The binder covers a surface of a CpsD/CapB family tyrosine-protein kinase from Paracoccus sanguinis where an exposed strand edge runs between two helices. This 94-residue minibinder pairs a strand with that edge and lays a helix alongside. The structures and binding effects here are all computed, not measured, and may be mistaken.

Target sequence: MSRPAGQPLADPSRLDGAPPRDAAWAALPALGWPHRTLLRLRLAGGPPDHPGLAAVAPYDVLRTRSIQAMAAAGWSRIGVTGTGRGPAAPAVALNLALSVARRADQRVALVDLDLDRQPVLGLLGHALPPPNGVLHWSRARLGENLALASFTAPPGRSAETLLSAQFQARLAEMVESLAPDLTILHLPPILMADAGMAALDLAETVLLAVDGTSDTAARIRAAEGFVVARRPLLGLFLYDGEV

Starting binder: MKVKFDEKNKKIEVDIPDNASKEELRKALEEVIEIIRDYAKKNGKDISKFIEKLEALIDIFIERGRLVIISGKGPFPLPLRVRGKNQPSIEFLR

Structure prediction before any mutation:
Amino acid sequence: MSRPAGQPLADPSRLDGAPPRDAAWAALPALGWPHRTLLRLRLAGGPPDHPGLAAVAPYDVLRTRSIQAMAAAGWSRIGVTGTGRGPAAPAVALNLALSVARRADQRVALVDLDLDRQPVLGLLGHALPPPNGVLHWSRARLGENLALASFTAPPGRSAETLLSAQFQARLAEMVESLAPDLTILHLPPILMADAGMAALDLAETVLLAVDGTSDTAARIRAAEGFVVARRPLLGLFLYDGEV
Amino acid sequence: MKVKFDEKNKKIEVDIPDNASKEELRKALEEVIEIIRDYAKKNGKDISKFIEKLEALIDIFIERGRLVIISGKGPFPLPLRVRGKNQPSIEFLR
Repeated sequence: MSRPAGQPLADPSRLDGAPPRDAAWAALPALGWPHRTLLRLRLAGGPPDHPGLAAVAPYDVLRTRSIQAMAAAGWSRIGVTGTGRGPAAPAVALNLALSVARRADQRVALVDLDLDRQPVLGLLGHALPPPNGVLHWSRARLGENLALASFTAPPGRSAETLLSAQFQARLAEMVESLAPDLTILHLPPILMADAGMAALDLAETVLLAVDGTSDTAARIRAAEGFVVARRPLLGLFLYDGEV
Repeated sequence: MKVKFDEKNKKIEVDIPDNASKEELRKALEEVIEIIRDYAKKNGKDISKFIEKLEALIDIFIERGRLVIISGKGPFPLPLRVRGKNQPSIEFLR
């Protein structure tokens, strides 16, 4: 049986040699926690010696309610998208992941599908993957229970990459090998270029994260309409609501 | 359906009966908006832009029946719980 031309080949003899879940997680390179100054970005998790998570209640409620709703539907893959390129969607995706991962019995994969920007790494204070003309991906573990996956694609090619059979097979293989209890897909913005729409079908359900300072009622309504036309809406999260 | 404003603890609660109509729910949530407006006026705060967003979230909540979480900043923490046995919630959390 042949493989598609032009792509790196997986070893076919490894079908029965896939590592067990525990070995796959142990093999993940550790990603350091951000400097304590960046922990002031109100992360819902942190290293054990910095448990001051004063602003975690919204994410703990999100976690509990999302897990309950998803279990009732038989879902394990949630997409998080926003209207534009603001911080709401990546912050909500990351903090949901951190909230779930605080449970020692839960393993979470967070996949950043914003192939152009990779804003989840930026929130963690880490360097972006180098830009190049080839699809590249990396995985890391933050703490014991959170796996992060990052992708870079040729510039300007995000939508076509997300739709490609090669990318979708690579994503499925990663999720299968890690066998997480929850997969969180940070999706590109839904009101911008085509990449957000291209990625919607990769999720089983979608959480819409909107920005309390920069979004308008009209943008919130428009984004909701795009999501529900394609995927079940899990809910909305208004990030950083200003009073 | 009862809107309960605990002014001392700055908390608003709405318990949704299982048989509440969309119209009854809208009426209760409009009362919540008025409590928030009145509280902001008493504290000299202009929250008109926030109210516009809140109205959109409430409309979506009534239409879709899905979870809504509002993570807020500002001078008045208004934990809001809208709950029913078989209905999703809308919650304001700080």

Each variant is compared with the parent sequence, the best design up to that point. Mutations are always in the binder, and the residues they contact belong to the target.

## Variant 1

Problem: Binder Ser71, in the pairing strand, touches Pro58 and Phe237 and makes backbone hydrogen bonds to Leu238, Asp240 and Gly241. How does S71A compare with the parent sequence?

Solution: It probably matches it, and is not kept. Alanine retains everything but the Asp240 bond, suggesting the hydroxyl is dispensable.

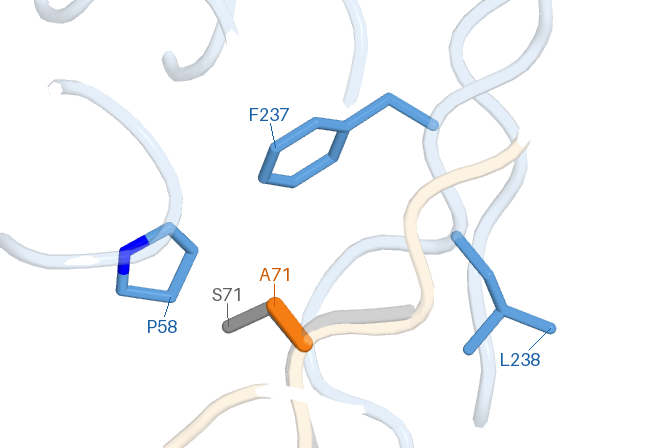
S71A near target Pro58, Phe237 and Leu238, with the old side chain gray, the new one orange and target residues blue. In every panel, a dashed line is a polar contact in that particular model; the text counts only contacts that most of the models share.

## Variant 2

Problem: Binder loop residues Ile47 and Phe76 rest on Val243, while Ser71 pairs with the strand edge. Should I47M/S71I/F76H go forward?

Solution: No; it seems to undermine binding severely. Met47 still reaches Val243, but His76 only grazes it, and Ile71 loses its backbone bonds, touching just Leu238. Broken pairing may be the cause, though no mutation is isolated.

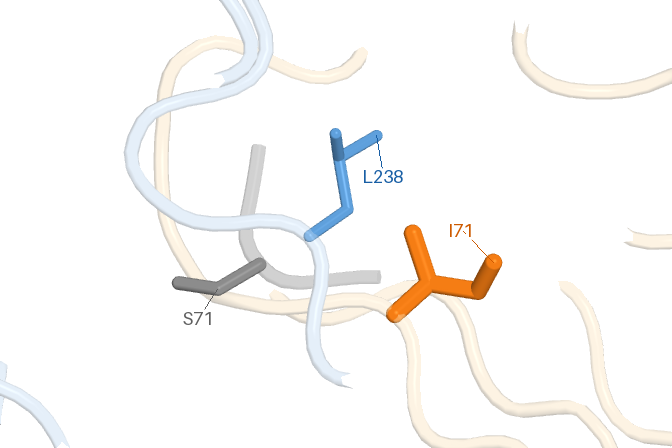
S71I near target Leu238, with the old binder overlaid on the new pose.

## Variant 3

Problem: Binder helix residue Phe50 touches Glu242, loop residue Lys73 forms a salt bridge with Asp240, and strand residue Leu93 covers Pro58 and Val61. Does F50R/K73Y/L93I enhance binding?

Solution: No, predicted binding is diminished. Ile93 adds Ala57, but Arg50 finds no stable partner and uncharged Tyr73 gives up the salt bridge. Either loss could contribute.

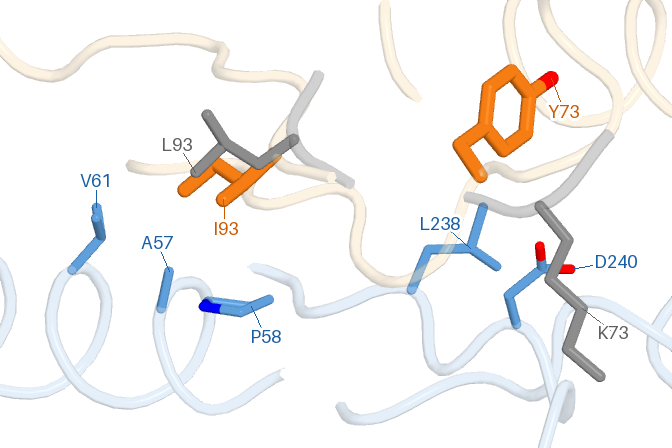
K73Y/L93I near target Ala57, Pro58, Val61 and Asp240, with the old binder overlaid on the new pose.

## Variant 4

Problem: Ala56, on the binder's helix, sits against Ala217 and Arg221. Does A56V compromise recognition?

Solution: No, modelled recognition is about the same, and the parent sequence stays. Valine trades Arg221 for Ile220, while binder Asp59 and Ser89 lose their bonds to Arg221 and Arg65, respectively. Gains and losses may cancel.

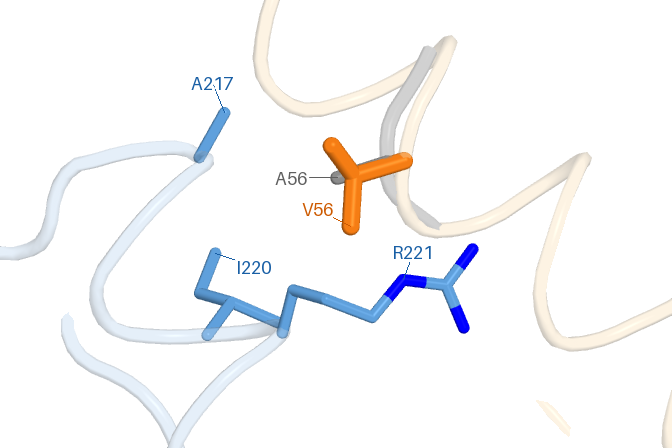
A56V near target Ala217, Ile220 and Arg221.

## Variant 5

Problem: Binder Lys73 pairs its charge with Asp240 and its backbone with Gly241. How does K73R measure up?

Solution: It likely performs much like the parent sequence, and is set aside. Arginine keeps both interactions and adds a salt bridge to Glu242, perhaps too exposed to water to be worth much.

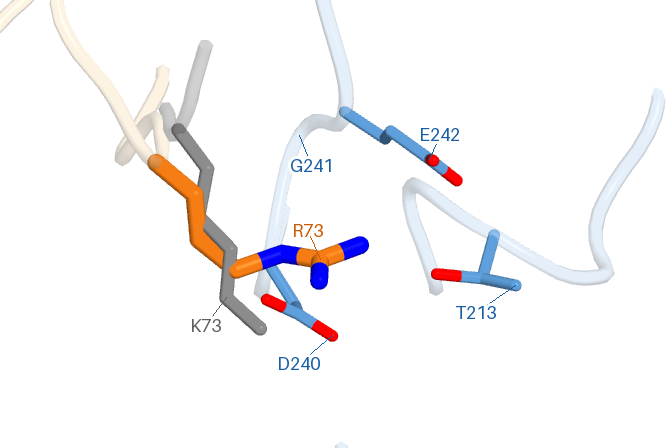
K73R near target Asp240, Gly241 and Glu242.

## Variant 6

Problem: Binder Leu67, just before the pairing strand, touches Arg65 and makes a backbone hydrogen bond to Leu236. Does L67P belong in the next round?

Solution: Yes; it is predicted to boost binding and joins the parent sequence. Proline keeps both contacts, and neighboring binder Arg66 now touches Leu234. Proline's ring restricts the backbone, which may hold the loop ready for pairing.

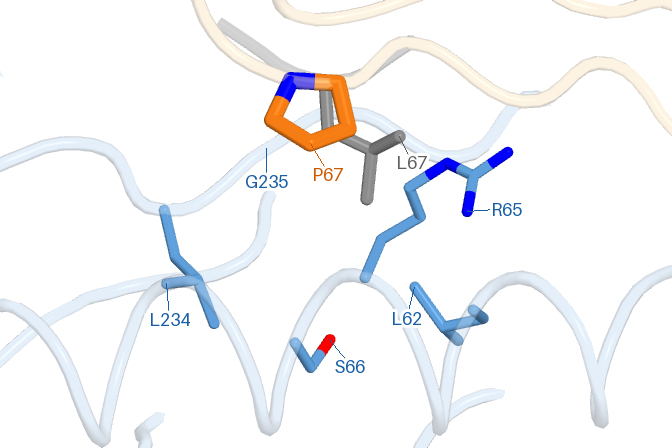
L67P near target Leu62, Arg65 and Leu234.

## Variant 7

Problem: In the same binder loop, Arg66 lies against Leu233 and Leu234 and hydrogen-bonds to the Leu233 backbone. Is binding enhanced by R66Y?

Solution: No, computed binding falls sharply. Tyrosine touches Glu224, Leu233, Gly235 and Leu236 but loses the hydrogen bond. Binder Arg64 also leaves Val228 and Leu233, and binder Pro67 leaves Arg65, so the ring seems to unsettle the surrounding loop.

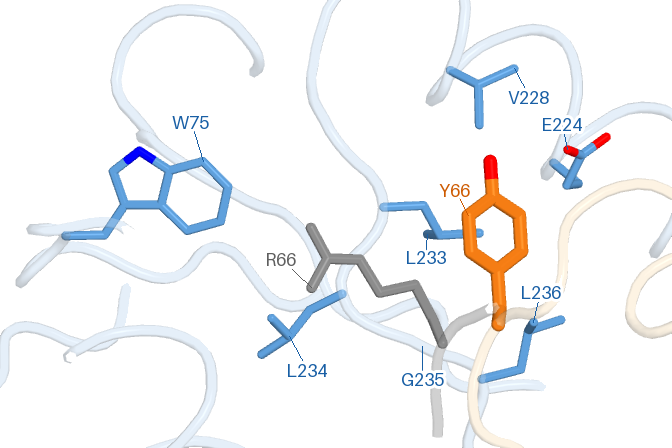
R66Y near target Glu224, Leu233, Gly235 and Leu236.

## Variant 8

Problem: Binder helix residue Lys53 touches Ile220 and hydrogen-bonds to the Gly212 and Asp215 backbones. Ala56 meets Ala217 and Arg221, and Leu93 meets Pro58 and Val61. Does K53L/A56V/L93F impair recognition?

Solution: No, predicted recognition is essentially unaffected, and none is kept. Leu53 swaps hydrogen bonds for packing on Gly212, Thr216 and Leu238, Val56 shifts toward Ile220, and Phe93 adds Ala57. Binder Lys49 and Glu52 gain bonds to the target backbone, but Asp59 loses its bridge to Arg221, possibly offsetting them.

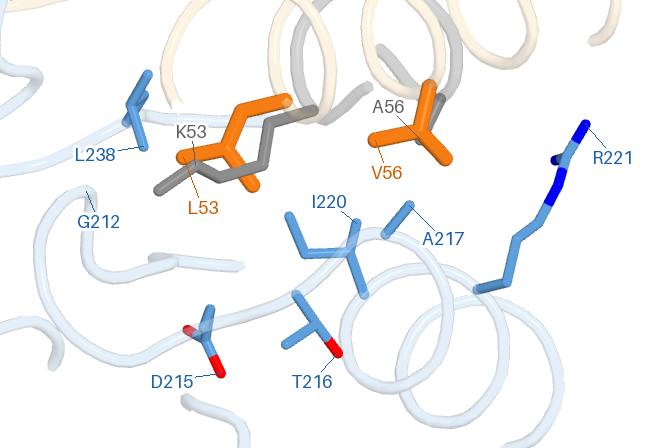
K53L/A56V near target Gly212, Thr216, Ala217, Ile220 and Leu238.

## Variant 9

Problem: Binder Arg66 bonds to the Leu233 backbone, Ser71 lies against Pro58 and Phe237, and strand residue Ser89 hydrogen-bonds to Arg65. How does R66Y/S71Q/S89T fare?

Solution: It probably falls far short of the parent sequence. Gln71 adds a hydrogen bond to Tyr59 and Thr89 keeps the one to Arg65, but Tyr66 again loses its bond. R66Y is the likely culprit, having done similar damage alone.

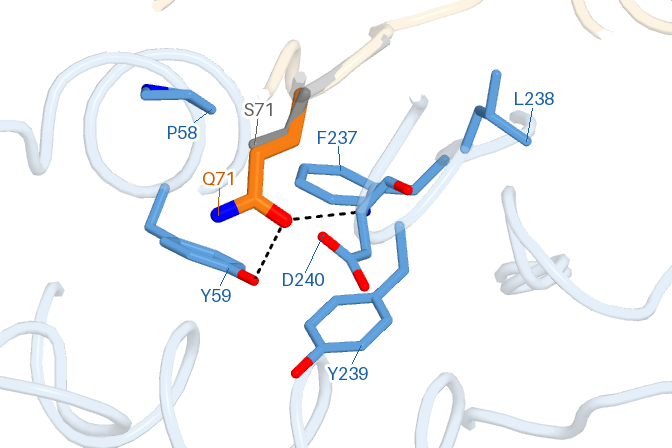
S71Q near target Pro58, Tyr59, Phe237 and Asp240.

## Variant 10

Problem: Binder Ser71 touches Pro58 and Phe237 while pairing with the target's backbone. Should S71Q alone be carried forward?

Solution: It is optional, since modelled binding hardly changes, and the parent sequence stands. Glutamine keeps the pairing with Leu238 and Gly241 and reaches Tyr59, here without a hydrogen bond. There seems to be room for a long, flexible side chain.

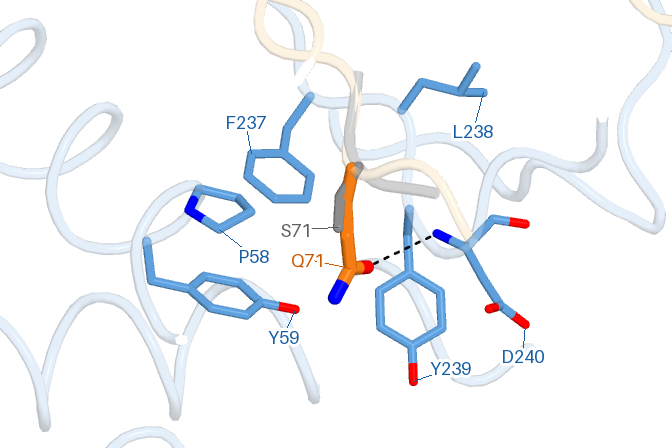
S71Q near target Pro58, Tyr59, Phe237 and Leu238.

## Variant 11

Problem: With Pro67 in place, binder Ala56 still rests on Ala217 and Arg221. Does A56V strengthen binding here?

Solution: No, binding is expected to weaken. Valine keeps both partners and adds Ile220, so the contacts do not explain the decline.

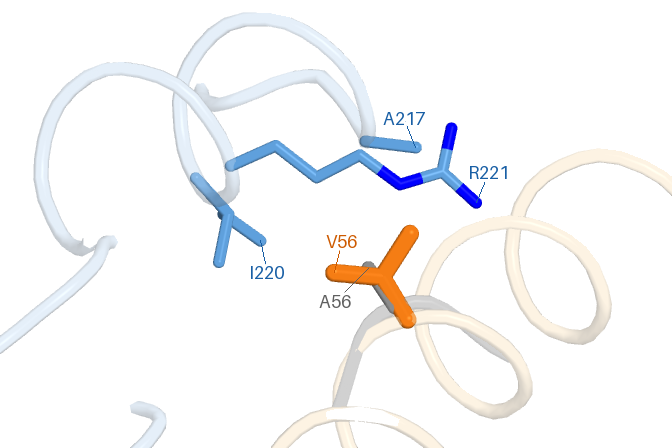
A56V near target Ala217, Ile220 and Arg221.

## Variant 12

Problem: In the current parent sequence, Lys73 only brushes Asp240 and Gly241, Leu93 covers Pro58 and Val61, and terminal Arg94 skims Ala57 and Pro58. Is recognition compromised by K73H/L93F/R94F?

Solution: Yes, predicted recognition suffers. The binder shifts, bringing His73 against Pro58, Tyr59, Phe237 and Tyr239. Phe93 adds Ala57, while Phe94 has no lasting contact. Binder Arg66 loses its Leu233 bond, so the shift may cost more than it gains.

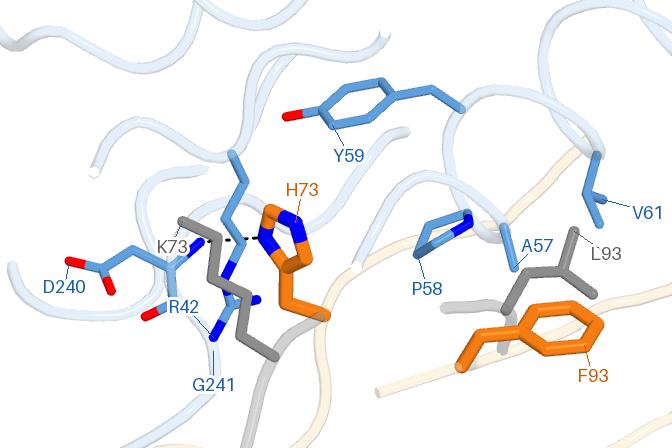
K73H/L93F near target Ala57, Pro58, Tyr59 and Val61, with the old binder overlaid on the new pose.

## Variant 13

Problem: Binder Lys53 bonds to the Gly212 and Asp215 backbones, Ser71 touches Pro58 and Phe237, and Leu93 covers Pro58 and Val61. How does K53L/S71Q/L93F compare?

Solution: It probably outperforms the parent sequence, and replaces it. Leu53 nestles against Gly212, Thr216 and Ile220, Gln71 hydrogen-bonds to Tyr59, and Phe93 adds Ala57. Binder Lys49 bonds to the Thr213 and Asp215 backbones, and Glu52 to that of Ala217. S71Q alone and K53L/A56V/L93F were both about neutral, so the gain may depend on the combination.

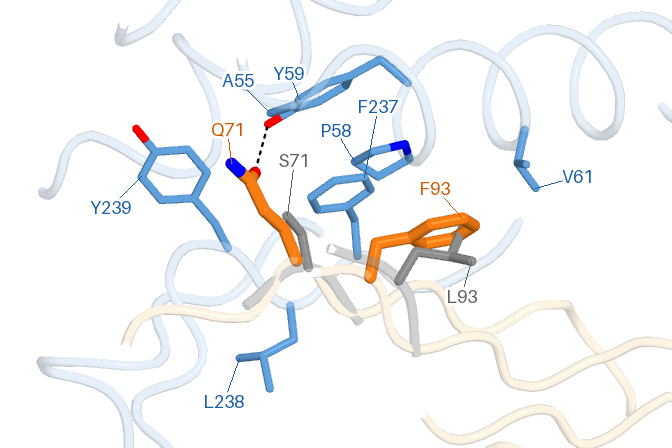
S71Q/L93F near target Pro58, Tyr59, Val61 and Phe237.

## Variant 14

Problem: Binder Phe50 now lies on Leu238 and Val243, Ala56 on Ala217 and Arg221, and strand residue Ile69 on Pro58, Val61, Leu62 and Phe237. Should F50Q/A56R/I69V advance?

Solution: No; it appears to weaken predicted binding greatly. Polar Gln50 leaves its hydrophobic partners for Glu242, Arg56 puts a positive charge beside Arg221, and the shorter Val69 loses Val61. Binder Lys49 also loses its hydrogen bonds. Lost packing and charge repulsion are both plausible causes.

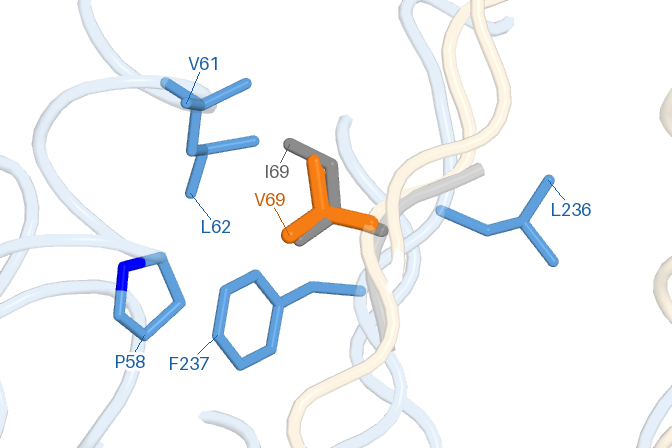
I69V near target Pro58, Val61, Leu62 and Phe237.

## Variant 15

Problem: Binder Ala56, now a helical turn from Leu53, still touches Ala217 and Arg221. Is binding enhanced by A56V in this setting?

Solution: No, computed binding is essentially unaltered, and alanine stays. Valine trades Arg221 for Ile220, and binder Glu63 replaces Asp59 in the salt bridge to Arg221, though close to the like-charged Glu224. These exchanges seem to bring no net benefit.

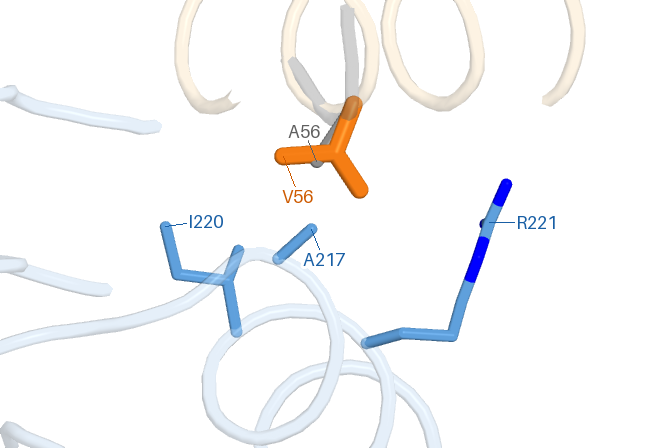
A56V near target Ala217, Ile220 and Arg221.

## What this target wants

The best design carries K53L/L67P/S71Q/L93F and is predicted to bind far better than the starting binder, with a confidently modelled interface.

Final binder: MKVKFDEKNKKIEVDIPDNASKEELRKALEEVIEIIRDYAKKNGKDISKFIELLEALIDIFIERGRPVIIQGKGPFPLPLRVRGKNQPSIEFFR

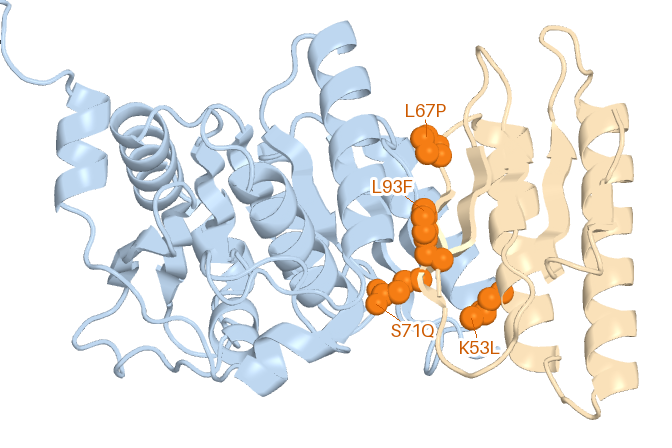
The final complex, with the target pale blue, the binder pale orange and side chains that differ from the start as orange spheres.

The predictions favor a binder whose backbone pairs with the target from Leu236 to Gly241, entering through Arg66 and a rigid Pro67. Hydrophobic side chains flank the pairing: binder Ile69 and Phe93 cover the target's Pro58 and Val61, while binder Phe50, Leu57 and Ile60 cover its Leu236 and Leu238. Binder Leu53, Gln71 and Phe93 are favored as a set, and a small alanine suffices at position 56.

Around the rim, the model pairs binder Asp59, Arg64 and Glu91 with target Arg221, Glu224 and Arg65, respectively, though none of these is mutated here. Lysine or arginine suits binder position 73, beside the target's acidic loop.

The predictions argue most clearly against tyrosine at binder position 66, and give no reason to use valine at 56. With less certainty, because these changes come in groups, they discourage polar residues at 50, arginine at 56, a shorter side chain at 69, isoleucine at 71 and aromatic rings at 73.